Biochemist: The target is the cytochrome c oxidase copper chaperone from Basidiomycota.

Target sequence: MALTPAEASDPKKNPLNPEGLKPCCVCPETKKLRDECFLFNGSNADSSNGSTDACKDVLEAHKACMRSFGFPV

Starting antibody Fv: VH: QVQLQQSGAELVRPGASVTLSCKASGYNFTYLLMHWVKQTPVHGLEWIGTIFPLPDHTAYNQKFKGKAILTAGKSSSTAYMELRSLTSEDSAVYYCTGEKDDATYWGQGTLVTVSA VL: DVVMTQTPLSLPVSLGDQASISCRSSQSLDLSDVNVRLHWYLQKPGQSPNLLIYKVSNRFSGVPDRFSGSGSGTDFTLKISRVEAEDLGVYFCSQLTLLPVTFGGGTKLEIK

Every structure and binding outcome we discuss is predicted by computation, not measured.

Numbering each chain sequentially, what happens with heavy-chain F52→V and H57→T in CDR-H2, plus D101→K in CDR-H3?

Structural biologist: That design is inferior by the score. Neither it nor the start is placed reliably on the target, so contacts cannot explain why. The start remains the working design.

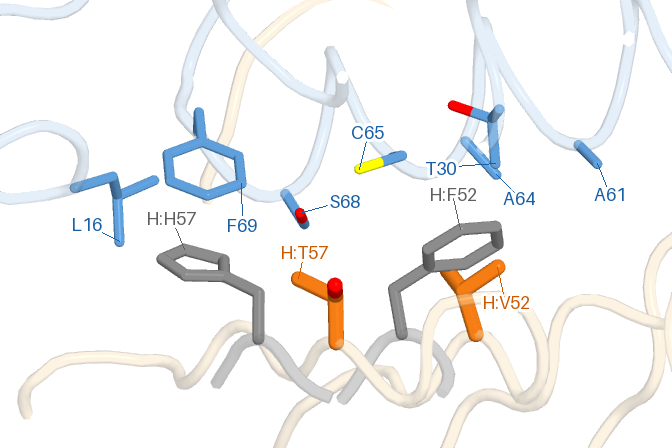
Heavy-chain F52→V and H57→T near target A64, S68 and F69, with old side chains gray, new ones orange and target residues blue. Each close-up shows one of several predicted models, with close polar atoms joined by dashes; the text counts only contacts that most of the models share.

Biochemist: What about heavy-chain P55→I, in CDR-H2?

Structural biologist: The predicted effect is large and positive, making this the working design. A credible pose now emerges, with isoleucine against target E29 and F69. Its larger hydrophobic surface may anchor the loop, and removing proline may also free the backbone.

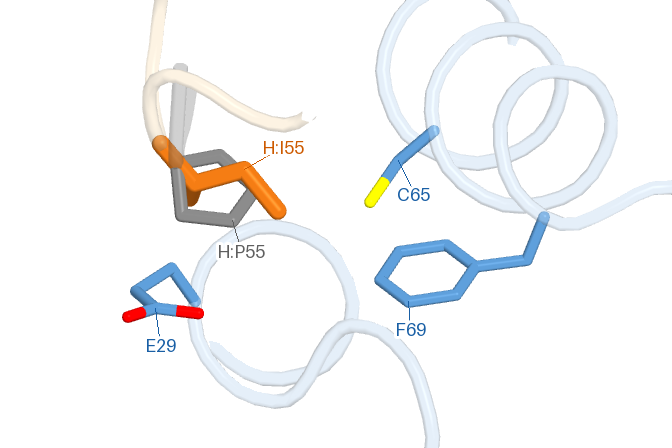
Heavy-chain P55→I beside target E29, C65 and F69.

Biochemist: And heavy-chain H57→N and K100→R with light-chain R37→Y and L98→Y?

Structural biologist: It is superior by the score, and all four carry forward. Heavy-chain N57 keeps histidine's hydrogen bond to the target S68 backbone and adds one to its side chain. In CDR-H3, R100 forms salt bridges with target D57 and E60, where lysine had no lasting contact. Light-chain Y37, in CDR-L1, removes a positive charge beside target R67, while Y98, in CDR-L3, reaches target P72 as well as A2. Any of these could contribute.

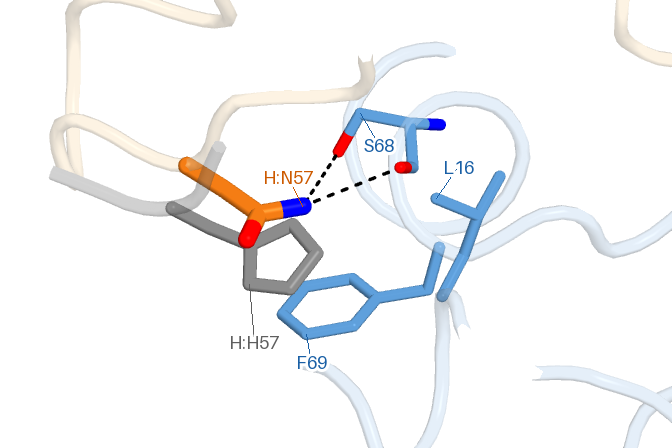
Heavy-chain H57→N with target L16, S68 and F69.

Biochemist: How does heavy-chain F52→I fare alongside light-chain L96→P, T97→Y and Y98→L?

Structural biologist: It is far inferior by the score, with no dependable pose. In the working design, heavy-chain F52 lies against target T30, A61, A64 and C65, and the light-chain L96 backbone hydrogen-bonds to target R67. Losing the ring or constraining that backbone with proline might be responsible.

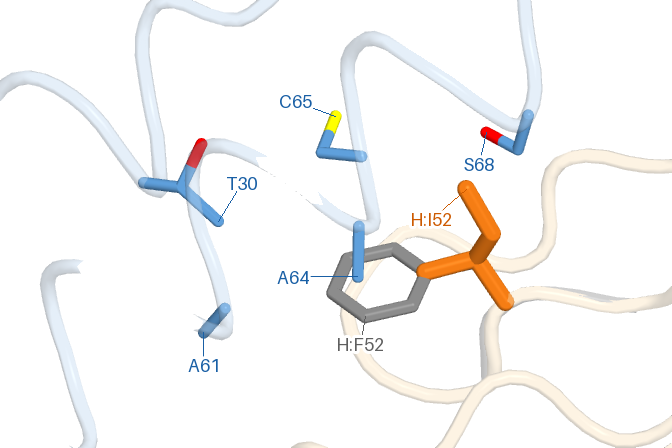
Heavy-chain F52→I overlaid on the working design's pose, near target T30, A61, A64 and C65.

Biochemist: What comes of heavy-chain L54→F and D101→S with light-chain S32→P?

Structural biologist: The predicted effect is about neutral, so the working design stays. Heavy-chain L54, in CDR-H2, only grazes target T30 and L33, whereas phenylalanine rests against both and E29. Heavy-chain S101 replaces a like-charge encounter with target E60 by hydrogen bonds, but gives up the salt bridge to target K63. Heavy-chain R100 also loses its bridge to E60, so gains and losses may cancel. Neither residue at light-chain 32 makes lasting contact.

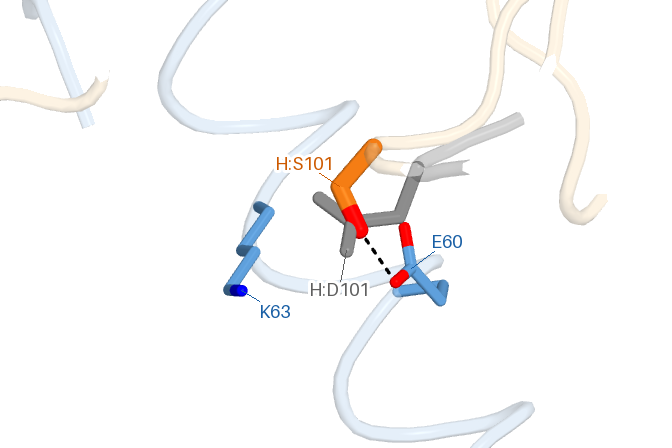
Heavy-chain D101→S beside target E60 and K63.

Biochemist: And heavy-chain F52→M and I55→N with light-chain Y37→E and T97→F?

Structural biologist: Here the predicted effect is strongly negative, and the pose becomes uncertain. Heavy-chain F52 and I55 cover a largely nonpolar patch around target C65 and F69. Flexible methionine and polar asparagine may suit it poorly, though the light-chain mutations could matter too.

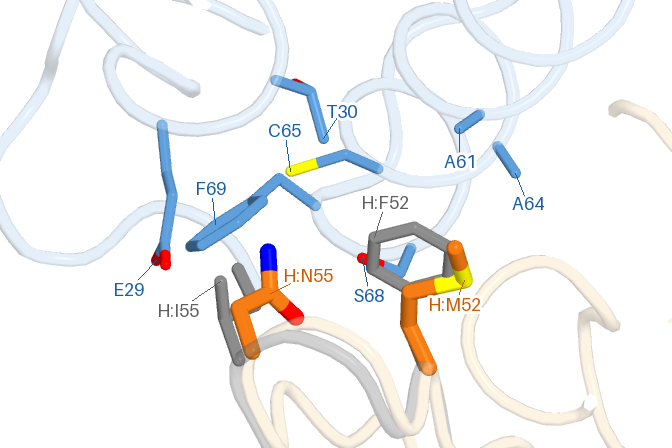
Heavy-chain F52→M and I55→N overlaid on the working design's pose, near target E29, A64, C65 and F69.

Biochemist: What about L33→Y, R100→K and D101→K, all heavy-chain?

Structural biologist: By the score it is far inferior, again without a reliable placement. Heavy-chain L33, in CDR-H1, fits against target A64, R67 and S68, where tyrosine may be too bulky. D101→K reverses a charge paired with target K63, and R100→K may disturb the bridges to target D57 and E60. The causes cannot be separated.

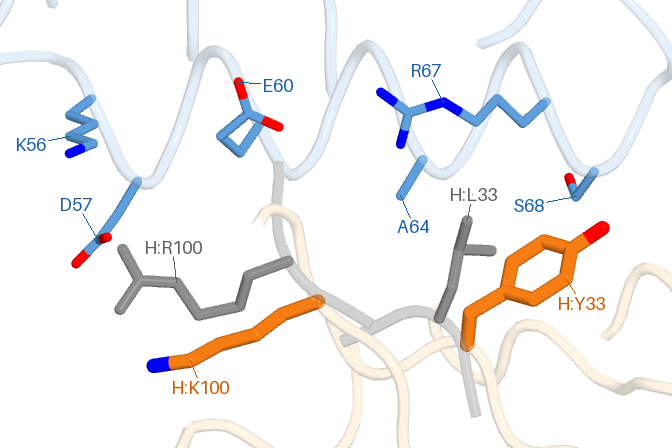
Heavy-chain L33→Y and R100→K among target D57, E60, A64 and R67.

Biochemist: How about heavy-chain Y27→F and I55→V with light-chain V34→I and Y37→W?

Structural biologist: Their predicted effect is negative. Without its hydroxyl, heavy-chain 27 in CDR-H1 loses the hydrogen bond to target D57, and the shorter V55 keeps target E29 but misses C65 and F69. Either loss could matter. Light-chain I34 loses valine's faint touch on target P72 and V73, while W37 still meets target R67.

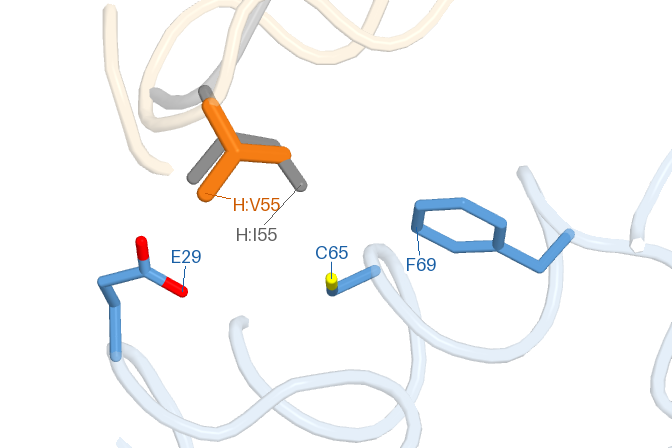
Heavy-chain I55→V with target E29, C65 and F69.

Biochemist: What happens with heavy-chain L54→F and D101→S plus light-chain L29→W?

Structural biologist: This is superior by the score and becomes the working design. Heavy-chain F54 again covers target E29, T30 and L33, and S101 hydrogen-bonds to target E60. Light-chain 29, in CDR-L1, has no persistent contact before or after, but nearby N35 gains a backbone hydrogen bond with target P72 and contact with V73. Since the same heavy-chain pair is neutral alongside light-chain S32→P, tryptophan may help by reshaping the loop, or that proline may mask a benefit.

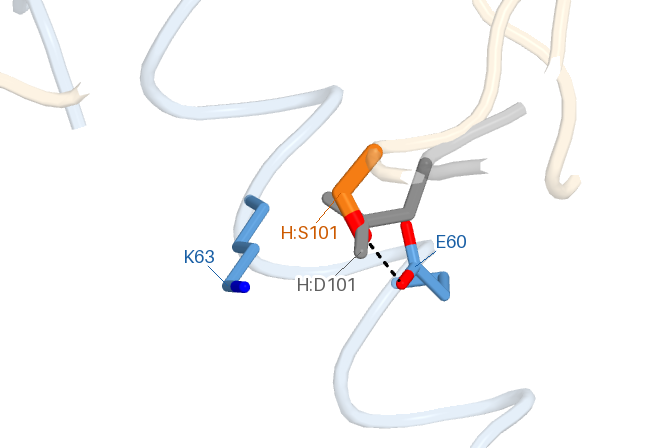
Heavy-chain D101→S near target E60 and K63.

Biochemist: And heavy-chain F52→L with light-chain L96→F, T97→S and Y98→W?

Structural biologist: The combination is inferior by the score. Heavy-chain L52 retains target A64 and C65 but loses T30 and A61, and light-chain S97 only brushes target P72, where threonine sits more closely. Light-chain F96 keeps the backbone bond to target R67, and W98 adds a hydrogen bond to the target L3 backbone, apparently too little to compensate.

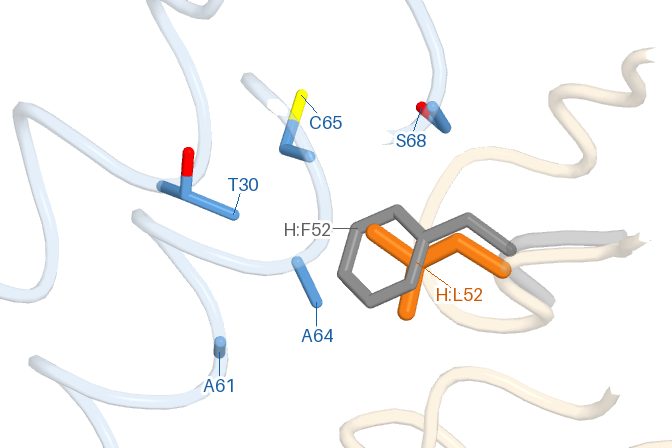
Heavy-chain F52→L with target T30, A61, A64 and C65.

Biochemist: What do heavy-chain Y27→V and D102→S do together with light-chain L99→G?

Structural biologist: They have a negative predicted effect. Heavy-chain V27 loses tyrosine's hold on target D57, S102 gives up the CDR-H3 salt bridge to target K56, and light-chain G99 scarcely reaches target L16, which leucine leans on. Each smaller residue sheds an interaction, so the cost may be shared.

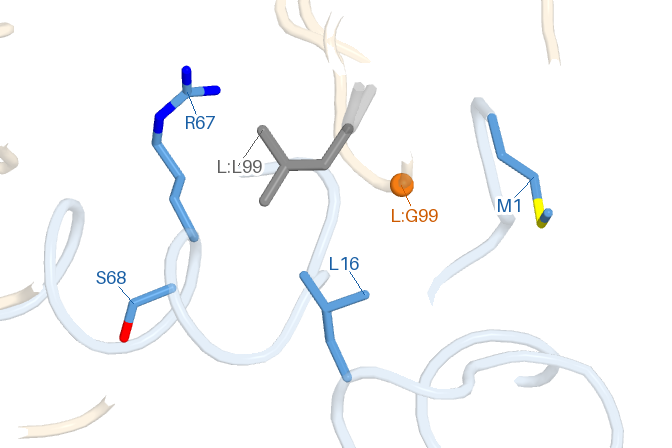
Light-chain L99→G near target M1, L16, R67 and S68.

Biochemist: What about heavy-chain Y31→L alone, in CDR-H1?

Structural biologist: Leucine is inferior by the score. Tyrosine spans target L33, D57, V58 and A61, while leucine reaches only A61. This isolated mutation suggests that the surface needs the reach of a broad ring.

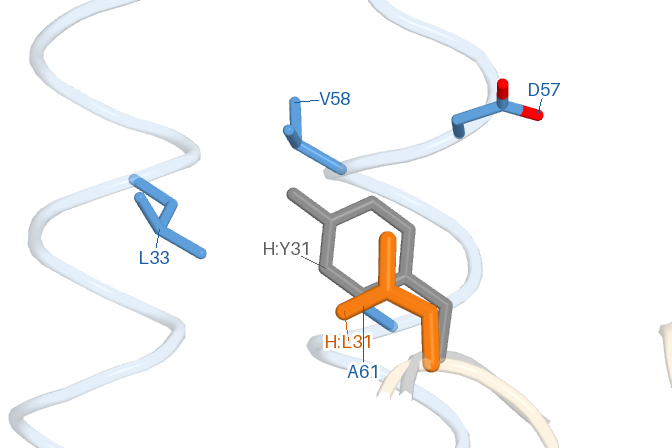
Heavy-chain Y31→L beside target L33, D57, V58 and A61.

Biochemist: And heavy-chain Y31→F and F52→L with light-chain L96→I?

Structural biologist: The predicted effect is negative. Heavy-chain F31 preserves tyrosine's contacts, and light-chain I96 keeps the backbone bond to target R67. Heavy-chain L52 again loses target T30 and A61, making it the likeliest cause, although hydrogen bonds from heavy-chain Y27 and light-chain N35 also disappear.

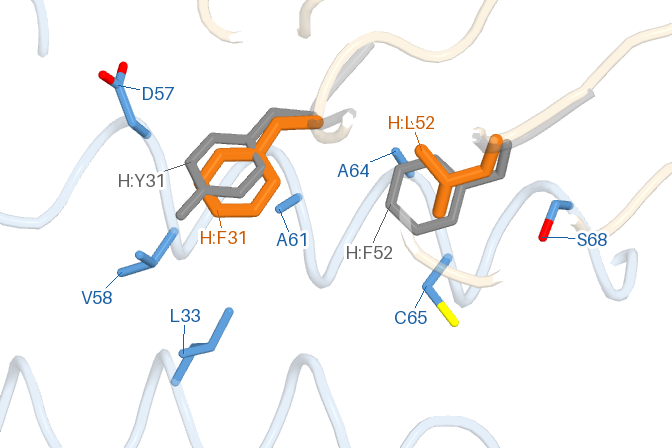
Heavy-chain Y31→F and F52→L among target L33, V58, A61 and C65.

Biochemist: How does heavy-chain F54→Y fare?

Structural biologist: It is about level by the score, so phenylalanine stays. Tyrosine keeps target E29 and L33, loses T30 and gains no hydrogen bond to the target, so its hydroxyl seems to add little.

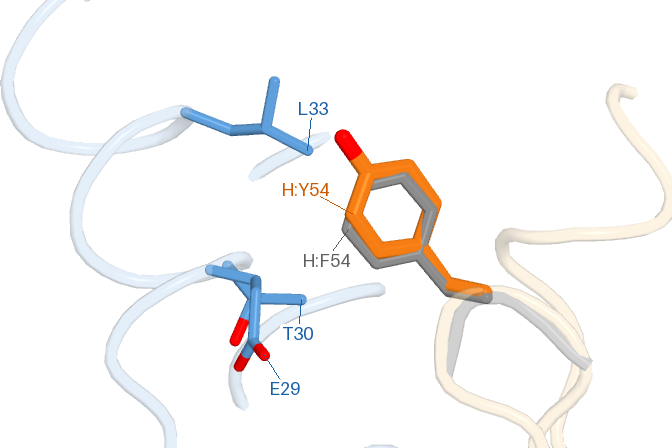
Heavy-chain F54→Y with target E29, T30 and L33.

Biochemist: What about heavy-chain F52→I with light-chain D33→Y and Y37→F?

Structural biologist: A large negative effect is predicted, and no trustworthy pose remains. The heavy-chain F52 ring is gone, as is the light-chain Y37 hydroxyl that bonds to the target V73 backbone. Light-chain 33, in CDR-L1 against target P5, also becomes much bulkier. Any of these might unsettle the interface.

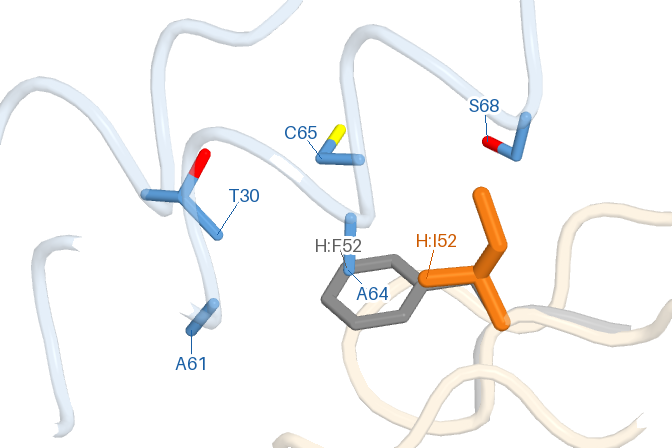
Heavy-chain F52→I overlaid on the working design's pose, beside target T30, A61, A64 and C65.

Biochemist: Which design is best overall?

Structural biologist: The one carrying heavy-chain L54→F, P55→I, H57→N, K100→R and D101→S, with light-chain L29→W, R37→Y and L98→Y. It is far superior to the start by the score, and its interface is confidently predicted.

Its sequence: VH: QVQLQQSGAELVRPGASVTLSCKASGYNFTYLLMHWVKQTPVHGLEWIGTIFPFIDNTAYNQKFKGKAILTAGKSSSTAYMELRSLTSEDSAVYYCTGERSDATYWGQGTLVTVSA VL: DVVMTQTPLSLPVSLGDQASISCRSSQSWDLSDVNVYLHWYLQKPGQSPNLLIYKVSNRFSGVPDRFSGSGSGTDFTLKISRVEAEDLGVYFCSQLTYLPVTFGGGTKLEIK

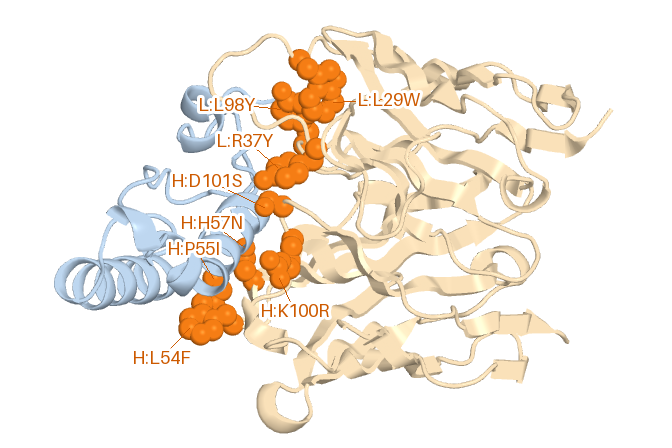
The whole final complex, with the target pale blue, the binder pale orange and side chains that differ from the start as orange spheres.

Biochemist: So what does this target want from a binder?

Structural biologist: The predictions favor broad hydrophobic coverage of its helices by the heavy chain: aromatic rings at 31, 52 and 54, leucine at 33 and isoleucine at 55. Single mutations support Y31 and I55 most directly. Every design replacing F52 is inferior, though each carries other mutations.

Around that core, they favor polar partners: heavy-chain Y27 for target D57, N57 for target S68, S101 for target E60, and acidic E99 and D102 for target R67 and K56, respectively. In the light chain, they favor Y37 against target R67 and V73, Y98 against target A2, L3 and P72, and L99 against target L16. Most of these preferences come from combined mutations.

They argue against proline at heavy-chain 55, shrinking the core side chains, removing hydrogen-bonding hydroxyls, and placing positive charge beside target K63 or R67.